Substitutions in a minibinder against a Flavobacteriales nucleotidyl transferase domain

The target was the polymerase nucleotidyl transferase domain-containing protein from a Flavobacteriales bacterium.

Target sequence: MGSLADILAALRRERARLFDQYGLKSMAVFGSATRDDFRPESDVDIMVEFEPGADFDYFDLLLDLQKIVQREVDLVMRTAVKPHYMEFIQKDLKYV

Starting binder sequence: DEVEEVREYLQEQARSLRRLIRRFKREGPSREEARRILERLIERFVRTLARFFPDDDEDDDSYEALFRILKNALRREIRDLIKEVYDQ

Every structure and effect reported here came from a computed model of the interface, and none was measured.

Trial 1. When introduced into the starting binder, Leu20Phe, Arg23Leu and Leu41Met were predicted to impair binding severely. Binder Leu20 (helix 1) and Leu41 (helix 2) had both packed against target Phe59, while Arg23 had formed a salt bridge with target Asp60, which leucine cannot do. The variant could not be placed reliably on the target, so the starting design remained the reference.

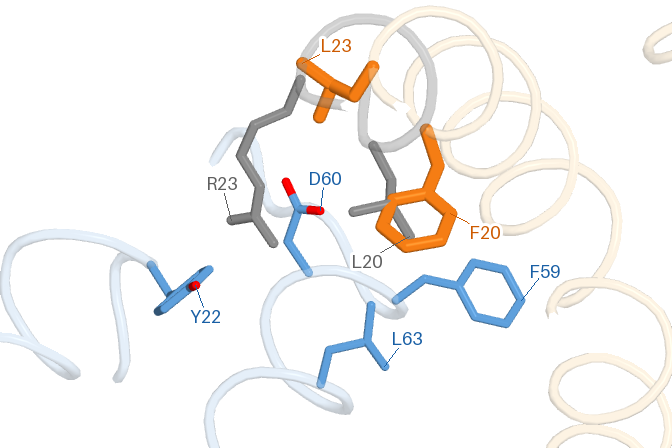
Leu20Phe and Arg23Leu near target Phe59, Asp60 and Leu63, with old side chains in gray, new ones in orange and target residues in blue. Here and below, any dashes link polar atoms that lie close in one sampled model; the discussion ignores those that don't recur across predictions.

Trial 2. When Tyr9His, Glu43Asp and Arg44Lys were introduced into the reference, predicted binding improved. Lys44, in helix 2, kept the arginine's salt bridges to target Asp43, Glu72 and Asp74, and its packing shifted to target Leu62 and Val73. Lysine may suit a site where acidic residues border a nonpolar patch. His9 retained target Ala80 but lost Met77, and binder position 43 had no steady contact in either form. All three substitutions were carried forward.

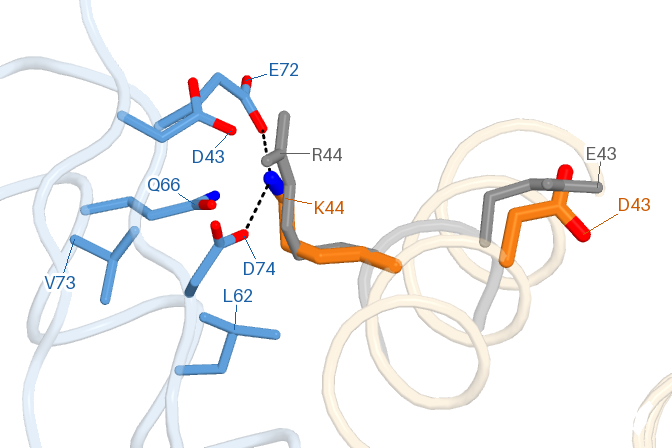
Arg44Lys and Glu43Asp with target Asp43, Leu62, Glu72, Val73 and Asp74.

Trial 3. The Arg19Ser, Phe45Leu and Thr48Ile variant was predicted to be less able to bind the target. Ser19, in helix 1, lost the salt bridge to target Asp57. In helix 2, Leu45 reached only target Tyr58, where phenylalanine had also covered Phe59. These losses may have outweighed the packing that Ile48 added against target Asp74. The reference stood.

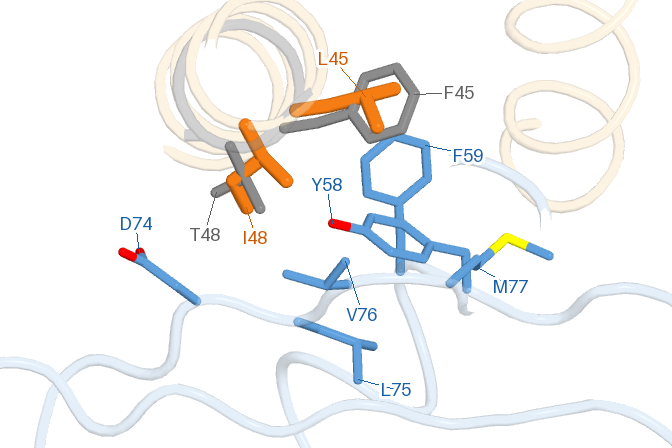
Thr48Ile and Phe45Leu beside target Tyr58, Phe59, Asp74 and Val76.

Trial 4. Introduced together, His9Met, Thr48Trp and Phe52His greatly impaired predicted binding. Binder Phe52, at the end of helix 2, had occupied a hydrophobic patch formed by target Phe30, Val76, Val81, Tyr85 and Ile89. Histidine may have been too polar there, or tryptophan too bulky where Thr48 had met target Val76. With no dependable model of the complex, neither idea could be checked, and the variant was dropped.

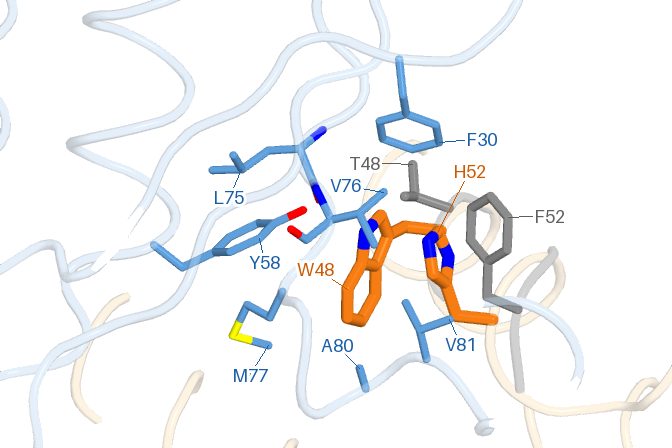
Phe52His and Thr48Trp laid onto the earlier design's pose, near target Phe30, Val76 and Val81.

Trial 5. With Arg19Asn, Arg23Gln and Pro54Tyr in the reference, modelled binding was much weaker. The two helix 1 arginines had paired with target Asp57 and Asp60, and neutral amides cannot supply that charge. Replacing Pro54 could also have loosened the binder loop whose backbone hydrogen-bonded to target His84 and Tyr85. No clear binding position emerged, and none of the substitutions was kept.

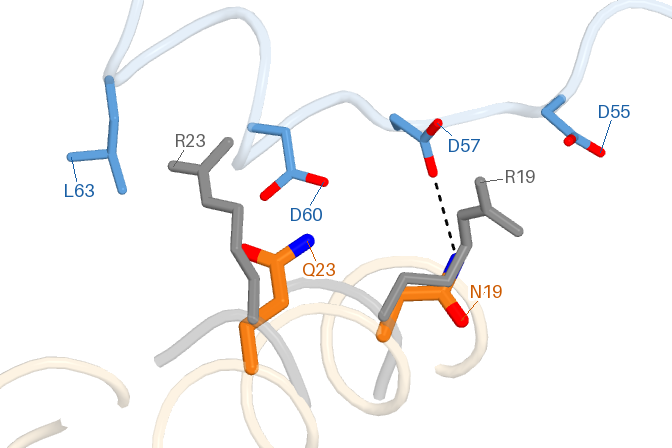
Arg19Asn and Arg23Gln near target Asp55, Asp57 and Asp60.

Trial 6. The Gln13Asn and Leu17Val variant was expected to bind less well. Both substitutions shortened helix 1 side chains. Asn13 kept target Phe59 but lost Tyr58, while Val17 still met Phe59. Reduced reach was a plausible cause, as was the lower helix propensity of both new residues. The reference was unchanged.

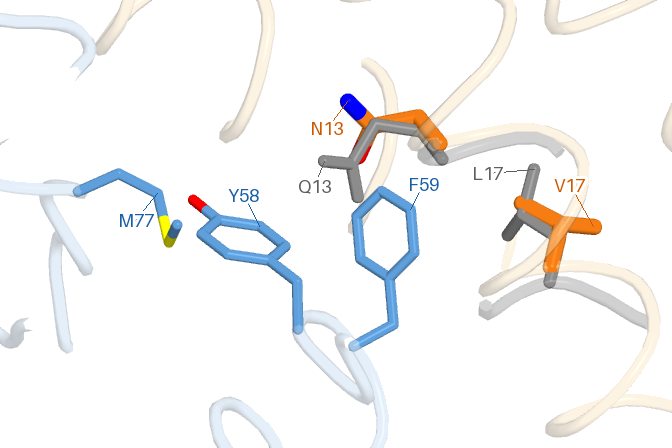
Gln13Asn and Leu17Val beside target Tyr58, Phe59 and Met77.

Trial 7. In this binder, Lys44Tyr, Phe52Met and Asp56Glu were predicted to impair binding sharply. Tyrosine removed the charge that had engaged target Asp43, Glu72 and Asp74. Methionine replaced the ring on the hydrophobic patch, and glutamate lengthened a loop residue that had hydrogen-bonded to target His84. The modelled complex was too uncertain to tell these effects apart, and the variant was set aside.

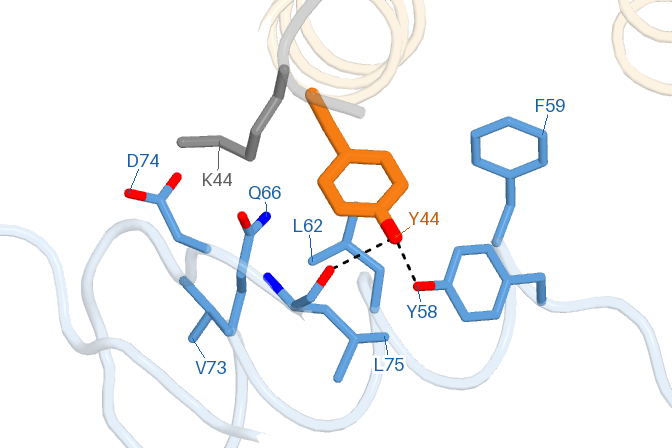
Lys44Tyr with target Leu62, Gln66, Val73 and Asp74.

Trial 8. When His9Val, Lys44Thr and Asp55Ser were introduced, predicted binding weakened. Thr44 still packed against target Leu62 but had none of the lysine's salt bridges, although binder Arg47 now paired with target Glu72. Val9 lost target Ala80, and Ser55 gave up only glancing contacts. As in trial 7, the result was consistent with a preference for positive charge at binder position 44. The reference was retained.

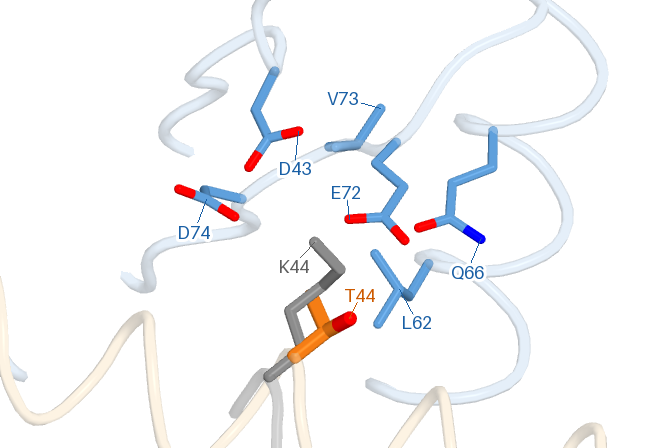
Lys44Thr near target Asp43, Leu62, Glu72 and Asp74.

Trial 9. The Gln13His and Ile42Val variant was predicted to be far better able to bind the target. His13 kept the glutamine's contacts with target Tyr58 and Phe59 and added Phe56, so its flat ring may have fitted this aromatic cluster better. Val42, in helix 2, packed against target Phe59, which isoleucine had only grazed. Their separate contributions were unknown, and the pair entered the reference together.

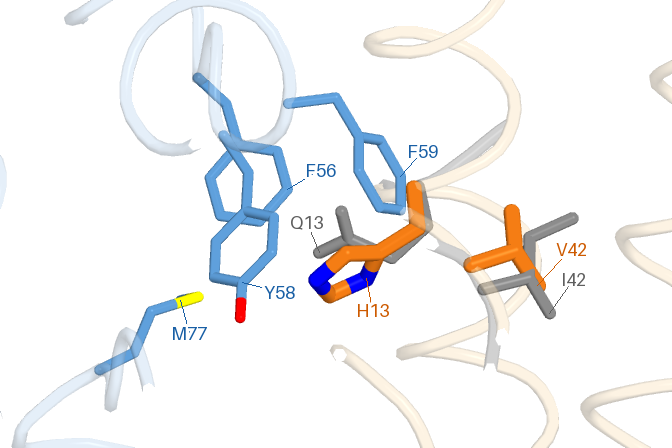
Gln13His and Ile42Val with target Phe56, Tyr58, Phe59 and Met77.

Trial 10. Introducing Phe24Met and Phe53Leu strongly impaired predicted binding. Met24, in helix 1, lost the packing against target Leu63. Leu53, in the loop after helix 2, only brushed target Lys82, against which phenylalanine had rested. The salt bridge from binder Glu5 to that lysine also disappeared. Contact thus thinned at both ends of the interface, a likely cause of the decline, and neither substitution was adopted.

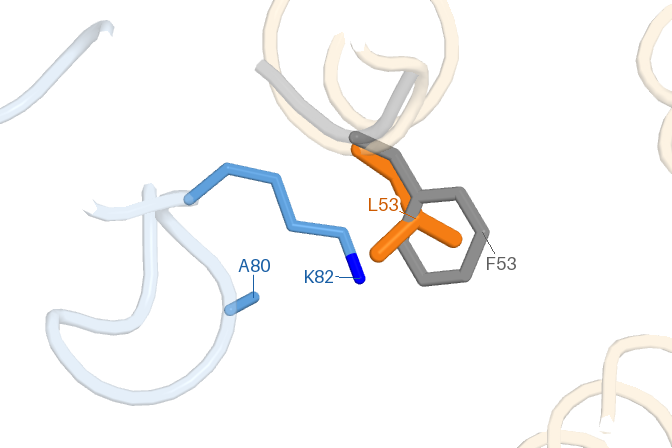
Phe53Leu beside target Ala80 and Lys82.

Trial 11. When Leu41Phe, Arg51Thr and Phe52Leu were made in the reference, computed binding was greatly weakened. Binder Arg51 had bridged target Asp45 and Asp74, which a short, neutral threonine could not replicate. Phe41 may have crowded target Phe59 and Leu62, and Leu52 offered less surface to the hydrophobic patch. These remained conjectures because no trustworthy complex was obtained, and the reference stood.

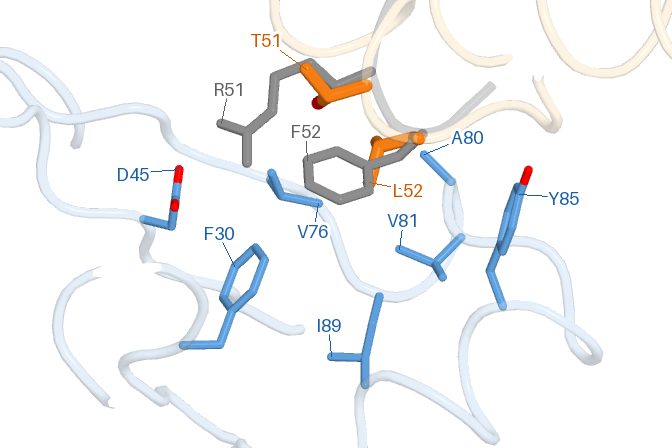
Phe52Leu and Arg51Thr near target Phe30, Asp45, Val76, Tyr85 and Ile89.

Trial 12. The Glu12Gln, Leu20Phe and Phe53Trp variant was expected to bind far less well. Gln12 still met target Phe56, and Trp53 still met target Lys82. Phe20 added target Leu63 to the leucine's partners, Phe59 and Asp60, but binder Phe24 lost Leu63 and Val42 lost Phe59. The larger ring may have displaced neighbouring contacts, which would also fit trial 1, though the contacts did not explain so large a decline. The variant was discarded.

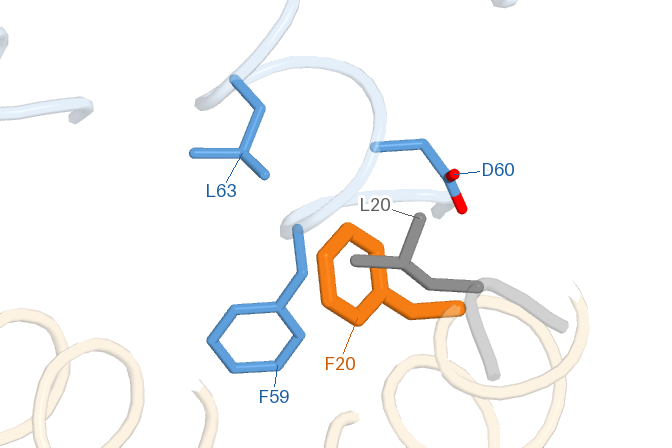
Leu20Phe with target Phe59, Asp60 and Leu63.

Trial 13. When introduced into this binder, Arg40Tyr and Phe52Val had essentially no effect on predicted binding. Val52 lost target Phe30 and Ile89 but kept Val76, Val81, Tyr85 and the backbone hydrogen bond to Lys82. Tyr40, in helix 2, traded a salt bridge with target Glu72 for packing on it and hydrogen bonds to it and Gln66, possibly compensating. A ring at binder position 52 therefore appeared dispensable in this setting, so the declines in trials 4, 7 and 11 could not simply be assigned to its replacement. The reference was kept.

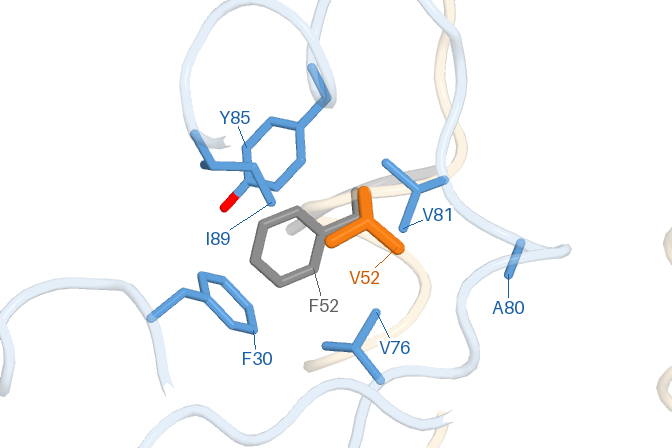
Phe52Val among target Phe30, Val76, Val81, Tyr85 and Ile89.

Trial 14. With Ser16Pro, Leu17Phe and Leu20Met in the reference, predicted binding fell steeply. All three binder positions had packed against target Phe59, and Ser16 had hydrogen-bonded to the backbone of target Tyr58 and Phe59. Proline has no hydroxyl and tends to kink a helix, making it a plausible but unisolated cause. The variant found no convincing position on the target and was not kept.

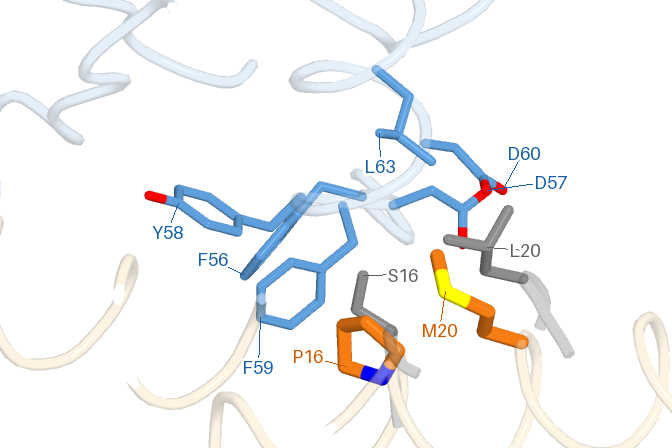
Ser16Pro and Leu20Met near target Tyr58, Phe59 and Asp60.

Trial 15. The Glu12Asp, Arg19Glu and Asp55Ser variant was predicted to be much less able to bind. Binder Arg19 had formed a salt bridge with target Asp57 and hydrogen bonds to the backbone of target Asp55 and Phe56. Glu19 lost these and lay at the fringe of target Asp57 and Asp60, where like charges probably repelled. Binder Asp12 kept target Phe56, while Ser55 had no steady partner. The reference did not change.

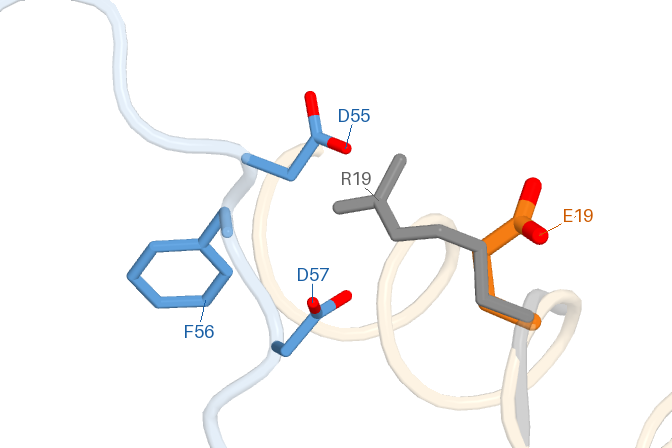
Arg19Glu beside target Asp55, Phe56 and Asp57.

Trial 16. When introduced together, His9Tyr, Ile37Arg and Phe53Gln improved predicted binding. Tyr9, the starting residue, restored packing against target Met77 and Ala80. Gln53 still lay against target Lys82 and added a hydrogen bond to the backbone of target Ala80, which the leucine and tryptophan tried earlier had not made. Binder Asp55 and Glu58 also engaged that lysine. Arg37, in helix 2, had no steady contact, where isoleucine had skimmed target Leu63. All three were carried forward, with none individually credited.

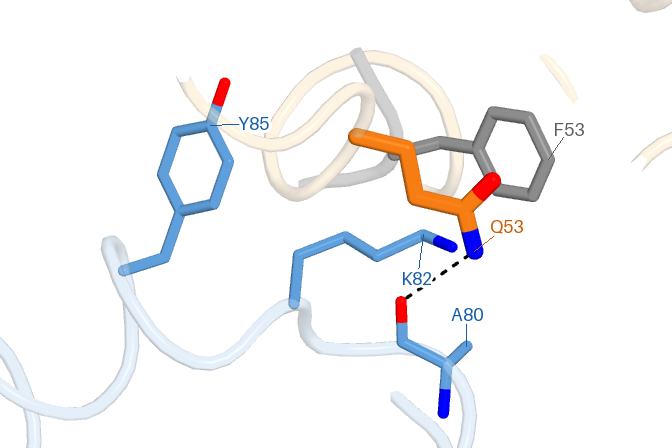
Phe53Gln with target Ala80, Lys82 and Tyr85.

The trial 16 variant was the best design overall and was predicted to bind far better than the start. Its net substitutions were Gln13His, Ile37Arg, Ile42Val, Glu43Asp, Arg44Lys and Phe53Gln.

Final binder sequence: DEVEEVREYLQEHARSLRRLIRRFKREGPSREEARRRLERLVDKFVRTLARFQPDDDEDDDSYEALFRILKNALRREIRDLIKEVYDQ

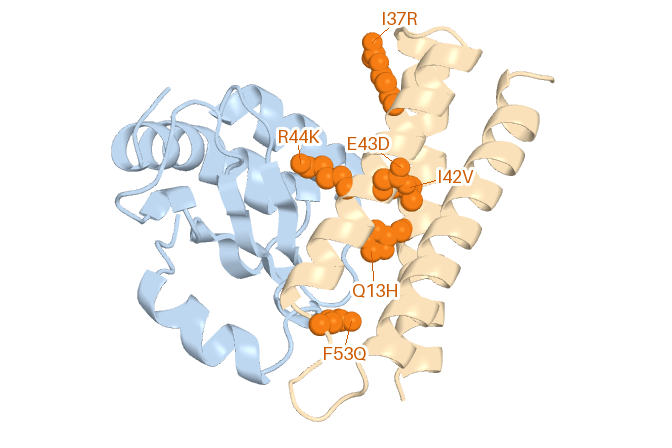
The whole final complex, with the target in pale blue, the binder in pale orange and side chains that differ from the start as orange spheres.

For this target, the predictions favored close packing around its Phe56, Tyr58, Phe59, Leu62 and Leu63. The binder supplied this through His13, Leu17, Leu20, Phe24, Leu41 and Phe45, with Ser16 hydrogen-bonding to the target backbone. They also favored positive side chains facing the surrounding acids: Arg19 at target Asp57, Arg23 at target Asp60, Lys44 at target Asp43, Glu72 and Asp74, and Arg51 at target Asp45 and Asp74.

At the other end of the interface, the models favored a hydrophobic residue at binder position 52 for the patch around target Val76 and Val81. Phenylalanine covered it more fully than valine, which was tolerated alongside Tyr40. In the best design, binder Gln53 hydrogen-bonded to the backbone of target Ala80, and binder Glu5 and Glu58 paired with target Lys82.

The predictions argued against removing or reversing the positive charges at binder positions 19, 23, 44 and 51, shortening the side chains at 13, 17 and 45, placing phenylalanine at 20, and putting proline within helix 1. Because every trial combined substitutions, each of these preferences remained an inference.